The target is an ASCH domain-containing protein from Dysgonomonas: MKIIYNELLRPANDLLSSNIIRWFDWDKGQLKKKDDTGRYMIAEPCLLVRISLKTKENITTTVQDCEAIITMTLAFDPLSMGRTAANAPEEVRAQGLEPYDVISEVYKSYQGFTGNHFDPLTRISAGELTHPDLFVYEIKFKTEFEDSTADT

The starting design is a 65-residue minibinder: SNIDERLYTVDQLEVIWTADFLAEKARLERMMKTESGESREKLKALIVRIAKRLAGRIAYARRHA

Here is the predicted structure of the unmutated complex.
């Protein structure tokens, strides 16, 4: 898991240096609780990553073929977004839809991304998540890798 | 290998990543000598898969160069 996370930092560093996102971190529940000032411990737009493992099959008794689901959670401050209602002026709607430009850039950066130890990432789902204070969008990628940790 | 990819051209990265692939292929081939049946077939398939992984890394790096 740590090896996969460290490789995901490479596209993330490009997104940070181009000012597409302001924060990249492991998902530690930063969107679930506020600090003492009433703010979440992030800088928006943020990209949070969670990796989950599913074992597909054993290759040997100590080597497993694994599937990784990489859940990327984007969060935006809705106060920086314009109205998206169909009756709003076009320039206001465009401002409200700018998070989807960030979403598109994140997708482009990770679709087909291949690390040392895992197959090219492929998006398997994407969609908005309900959140009380933030605009939150989730993108899930799938990859495959072999886990030899038990092979000594 | 554990390198800072920003210090290398894509052509240089291709050389480095190909060497990494050949080393992993050799490791898997050594494992095949002590495995049989389905496990051996799965290791053969894994070698094919990591070859495709190498190709994907190069393609991604060239697309984002």
């Amino acid at each position: 898991m740590k090896i996969i996370y460290n490789e995901l930092l490479r596209p993330a560093n490009d997104l940070l240096s181009s000012n597409i996102i302001r924060w990249f971190d492991w998902d530690k529940g930063q969107l679930k609780k506020k600090d003492d000032t009433g703010r979440y411990m992030i800088a928006e737009p943020c990209l949070l990553v969670r990796i989950s493992l599913k074992t597909k099959e054993n290759i040997t008794t100590t080597v497993q073929d694994c599937e990784a689901i990489i859940t990327m959670t984007l969060a935006f401050d809705p106060l920086s977004m314009g109205r998206t209602a169909a009756n709003a002026p076009e320039e206001v709607r465009a401002q409200g839809l700018e998070p989807y430009d960030v979403i598109s850039e994140v997708y482009k950066s990770y679709q087909g991304f291949t690390g040392n130890h895992f197959d090219p990432l492929t998006r398997i789902s994407a969609g908005e998540l309900t959140h009380p204070d933030l605009f939150v969008y989730e993108i899930k990628f799938k990859t495959e890798f072999e886990d030899s940790t038990a092979d000594t | 290998s554990n390198i800072d990819e920003r210090l290398y051209t894509v052509d240089q990265l291709e050389v480095i990543w190909t060497a990494d692939f050949l080393a992993e292929k050799a490791r898997l081939e050594r494992m095949m000598k002590t495995e049989s049946g389905e496990s051996r077939e799965k290791l053969k398939a894994l070698i094919v898969r990591i070859a495709k992984r190498l190709a994907g890394r190069i393609a991604y790096a060239r697309r984002h160069a």

The site lies mostly on the target's strands and loops, including I59 to V63, S109 to P120, and the acidic D65, D119, E144 and E146. The binder meets it mainly through its second helix. All structures and effects on binding here are computed, not measured. Each trial alters the best design so far, called the parent sequence.

## Trial 1

What verdict would you give R53L with Y60F?

Result: Unfavourable; predicted binding falls sharply. In the parent sequence, R53 on helix 2 forms salt bridges with target D119 and E146, while Y60 hydrogen-bonds to the backbone of target S109. Leucine lacks the charge and phenylalanine the hydroxyl. Either loss could matter, but the variant cannot be placed reliably on the target. Neither change is kept.

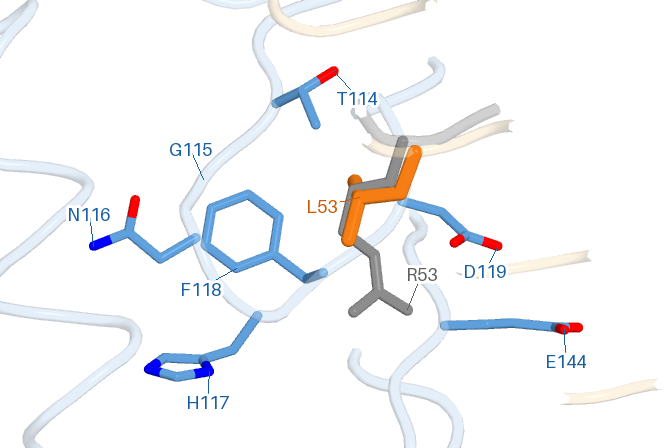
R53L, with the old side chain gray, the new one orange, and target residues including H117, F118 and D119 blue. Throughout, dashed lines are the polar contacts of just the one model drawn; a bond that most other predictions lack is treated as absent in the text.

## Trial 2

After D20E and G56A, how well is the binder expected to bind?

Result: Probably better than before, and both changes are kept. Alanine adds a methyl group to helix 2 that rests against target P120, and may also steady the helix. Position 20, on helix 1, still only grazes target N116, so G56A is the likelier contributor, though it is not tested alone.

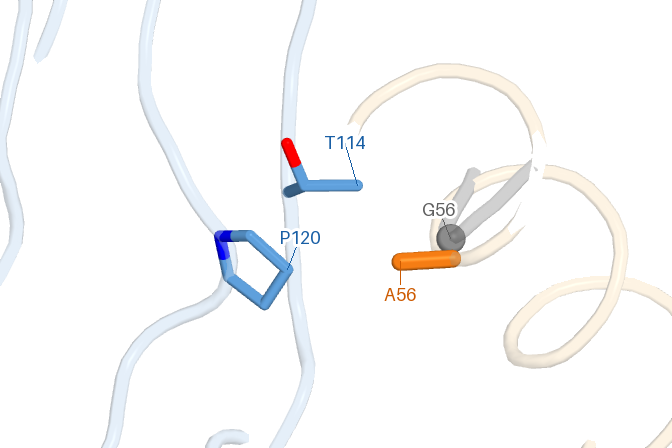
G56A with target T114 and P120.

## Trial 3

Which is predicted to bind more tightly, the A19Q and E24D variant or the parent sequence?

Result: Neither; they look equivalent, and the parent sequence stays. On helix 1, the shorter D24 escapes a close approach to the like-charged target E146 but only brushes target N116. Position 19 makes no lasting contact either way.

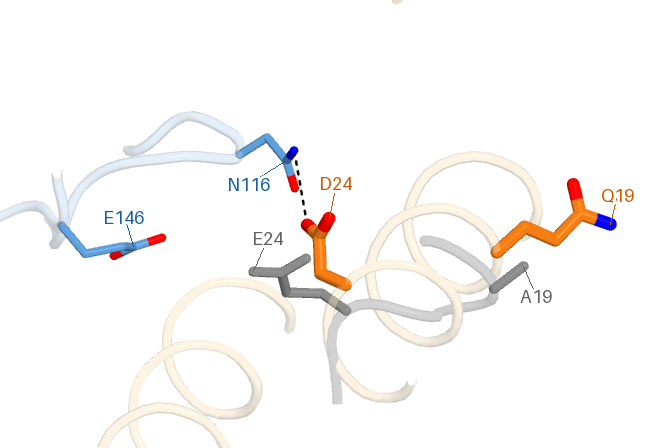
E24D and A19Q with target N116 and E146.

## Trial 4

Do E35Q and Y60H leave the binder binding the target better or worse than the parent sequence?

Result: Much worse, by prediction, so both are dropped. Loop residue 35 still leans on target T60. Histidine keeps the hydrogen bond to target S109, but its packing shifts from target S109 and F113 to G112 and F113. The smaller ring may fit less well, although the contacts hardly explain so large a fall.

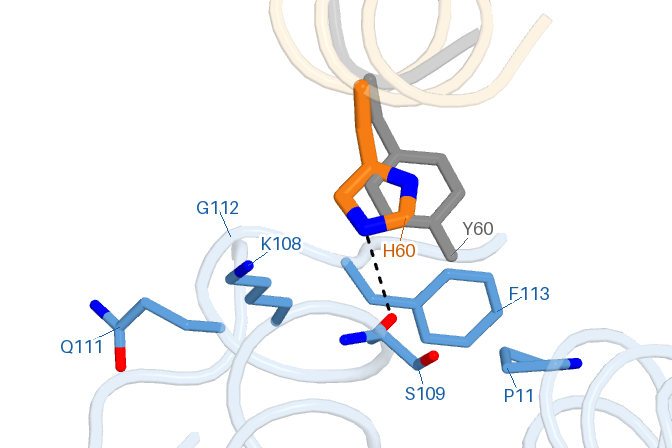
Y60H with target S109, G112 and F113.

## Trial 5

What is the verdict on E24D with S36T?

Result: Neutral; predicted binding is flat, and neither is kept. D24 again trades proximity to target E146 for a glancing touch on target N116. Loop position 36 has no steady partner as serine or threonine.

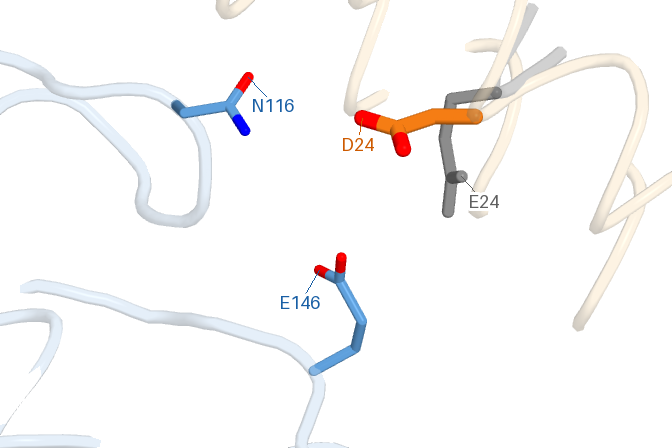
E24D with target N116 and E146.

## Trial 6

After E20H and Y60R, how well is the binder expected to bind?

Result: Probably less well, so the parent sequence stands. H20 settles against target N116, and R60 hydrogen-bonds to the backbones of target S109 and Q111. However, tyrosine's packing against target S109 disappears, as does that of binder A56 against target P120. Extra polar contacts may not make up for an aromatic ring.

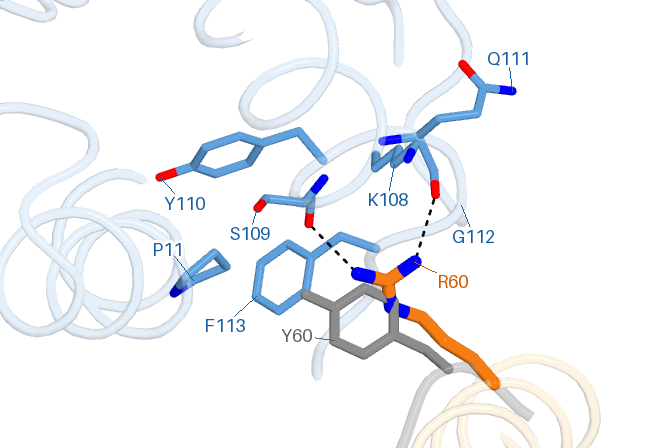
Y60R with target S109, Q111, G112 and F113.

## Trial 7

Compare the E24D and R30K variant with the parent sequence: which binds more tightly?

Result: Neither, in the prediction, so nothing carries forward. Both helix 1 changes preserve charge, and neither new side chain holds a target contact. Moving away from target E146 again seems insufficient.

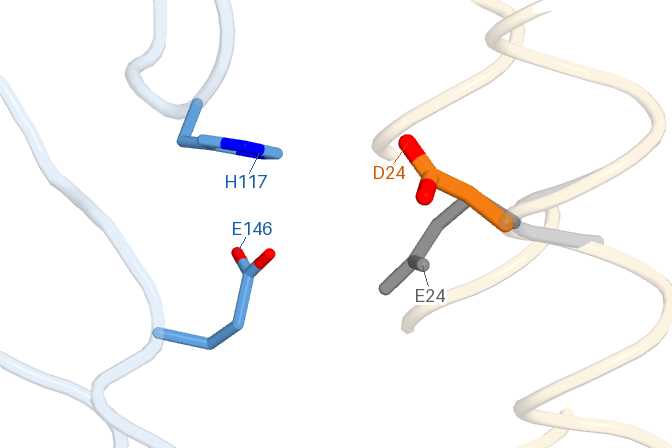
E24D with target H117 and E146.

## Trial 8

Is binding stronger or weaker with T9S and E29I?

Result: Neither; computed binding is about equal, and the parent sequence remains. Loop position 9 and helix 1 position 29 engage no target residue steadily, which may explain why even swapping a charge for a hydrophobic group is tolerated.

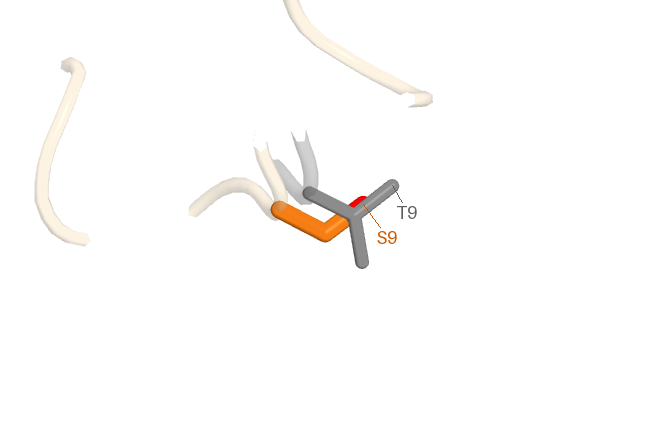
T9S, with no target residue near enough to draw.

## Trial 9

How would you judge E20I with R63P?

Result: Unfavourable; predicted binding drops steeply, and both are discarded. I20 gains packing against target N116, but position 63 loses its faint contact with target Q111 and G112, and binder A56 leaves target P120. Proline lacks a backbone NH and may distort the end of helix 2 near binder Y60, though its effect is not isolated.

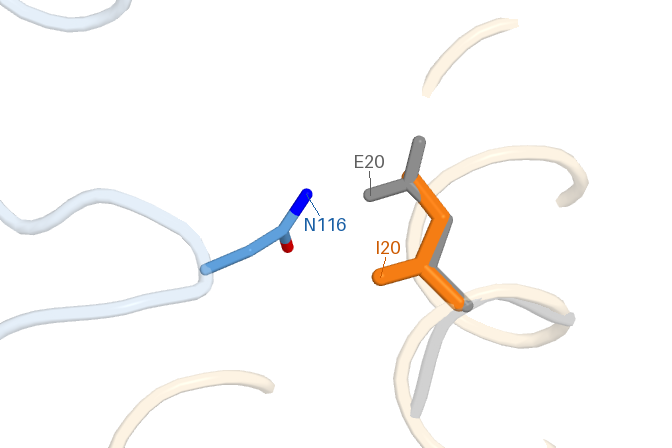
E20I with target N116, the old binder overlaid on the new pose.

## Trial 10

With E24D and I50K, how well is the binder expected to bind?

Result: Probably better, and both join the parent sequence. I50, on helix 2, has no steady partner, whereas lysine forms a salt bridge with target E146 and a hydrogen bond to the backbone of target N116. D24 also hydrogen-bonds to that asparagine. Earlier pairs containing E24D are neutral, suggesting that the gain comes from lysine meeting the acidic patch, alone or together with D24.

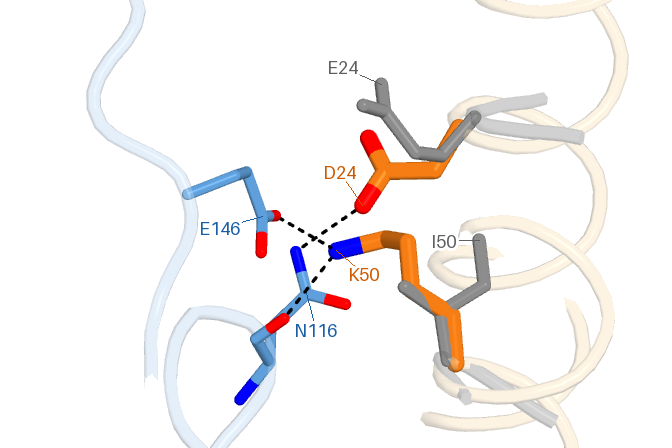
E24D and I50K with target N116 and E146.

## Trial 11

Which binds more tightly, the S39I and L46R variant or the parent sequence?

Result: The parent sequence, by a wide predicted margin, so it stays. On helix 2, R46 adds a salt bridge to target E146, but I39 loses serine's hydrogen bond to the backbone of target I59. Some packing against target R10, E57 and T60 also goes, perhaps outweighing the new charge pair.

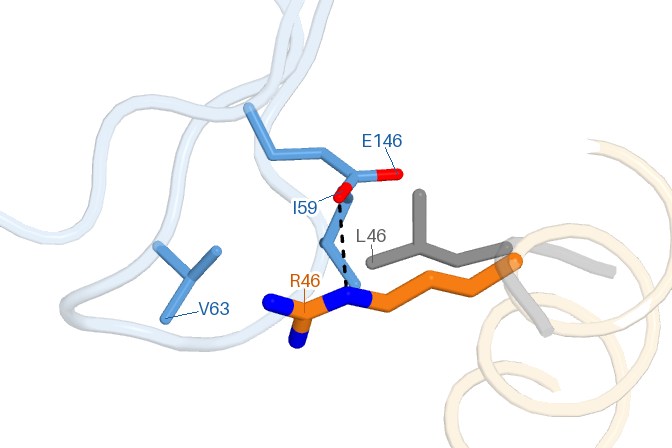
L46R with target I59, V63 and E146.

## Trial 12

Do S39R and R57M leave the binder holding the target more or less tightly than the parent sequence does?

Result: Far less tightly, as modelled, and neither change is kept. On helix 2, M57 preserves packing against target T114 and G115 and removes a positive charge near target R10. R39, however, loses the hydrogen bond to target I59. Both bulky replacements of S39 accompany large losses, suggesting that a small polar residue fits there.

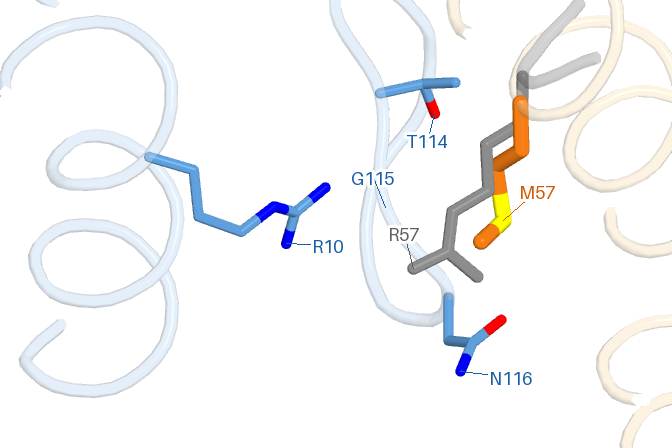
R57M with target R10, T114, G115 and N116.

## Trial 13

What verdict do E35H and R49Y earn?

Result: Unfavourable; computed binding falls a long way, and both are dropped. H35 still rests on target T60. On helix 2, tyrosine gives up R49's salt bridges to target D65 and D119 and finds no steady replacement. Losing that positive charge is the likelier cause.

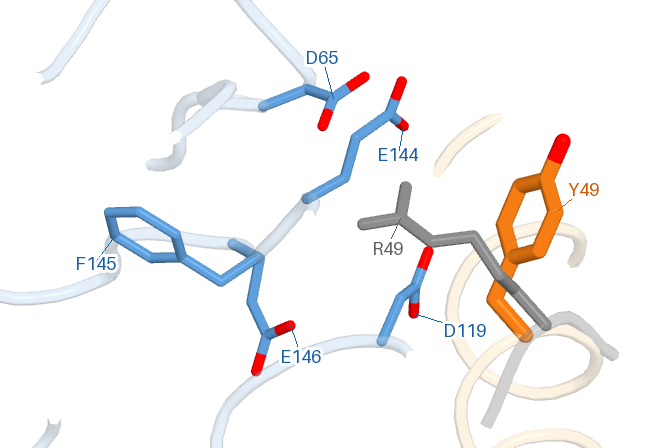
R49Y with target D65, D119, E144 and E146.

## Trial 14

After V15P and K50L, how well is the binder expected to bind?

Result: Probably about as well as before, and the parent sequence stays. Position 15, on helix 1, has no regular target contact. L50 loses lysine's bonds to target N116 and E146, so these appear dispensable here, unless V15P offsets their loss.

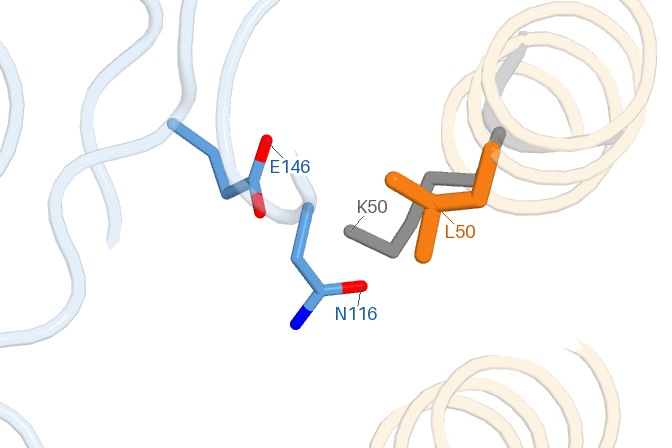
K50L with target N116 and E146.

## Trial 15

Compare the G37A and A55P variant with the parent sequence: which binds more tightly?

Result: The variant is predicted to, and both changes are kept. Neither helix 2 position contacts the target steadily. Elsewhere, binder L46 gains packing against target I59, while binder R49 gains packing against target E144 and a salt bridge to target E146. The helix may be reseated, but the contacts do not show which change is responsible.

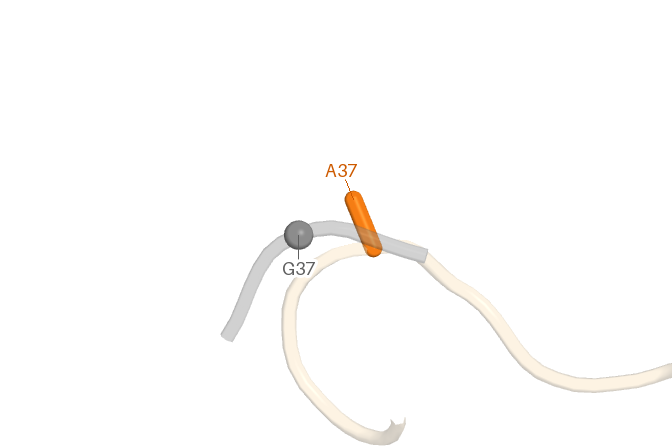
G37A, with no target residue near enough to draw.

## Trial 16

With D24E and K50L, does the binder bind the target better or worse than the parent sequence?

Result: Worse, by prediction, so neither is kept. Position 24 sits near the like-charged target E146 either way. L50 only skims target N116 and E146, losing lysine's bonds, and binder L46 and R53 also lose contacts. Since K50L is tolerated in trial 14, lysine may matter more alongside the longer E24, or in this newer parent sequence.

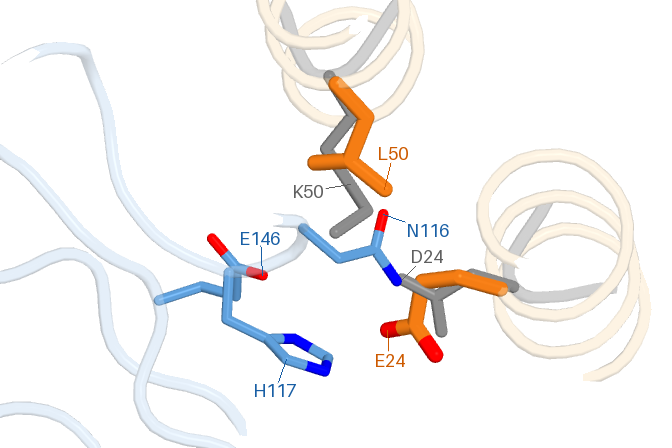
K50L and D24E with target N116, H117 and E146.

## The overall design

The best design comes from trial 15, carries D20E, E24D, G37A, I50K, A55P and G56A, and is predicted to bind far better than the start: SNIDERLYTVDQLEVIWTAEFLADKARLERMMKTESAESREKLKALIVRKAKRLPARIAYARRHA

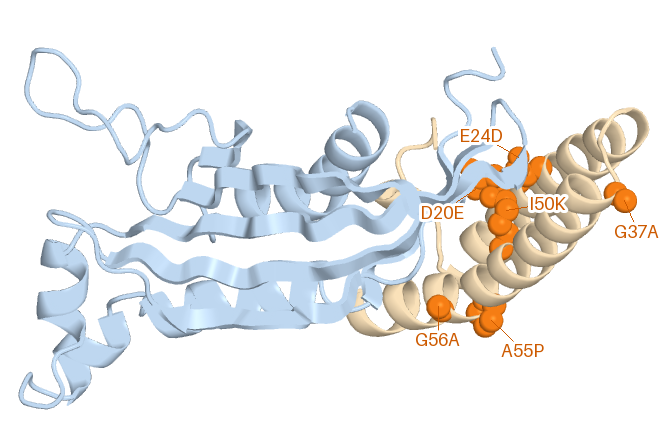
The final complex, with the target pale blue, the binder pale orange, and side chains that differ from the start as orange spheres.

## What does this target want from a binder?

The predictions favour a helix that presents long, positive side chains to target D65, D119, E144 and E146. Binder R49 and R53 appear central, with K50 helping in some settings. On one side of this cluster, the predictions favour tyrosine at binder position 60, against target S109 and F113. On the other, they favour a small hydrogen-bond donor at position 39, beside target I59, where binder K42, L43 and L46 also pack.

They argue against uncharged residues at binder positions 49 and 53, bulk at 39, arginine at 46, replacement of Y60, and proline at 63, although proline is accommodated at 15 and 55. Every trial pairs two changes, so each of these preferences is an inference.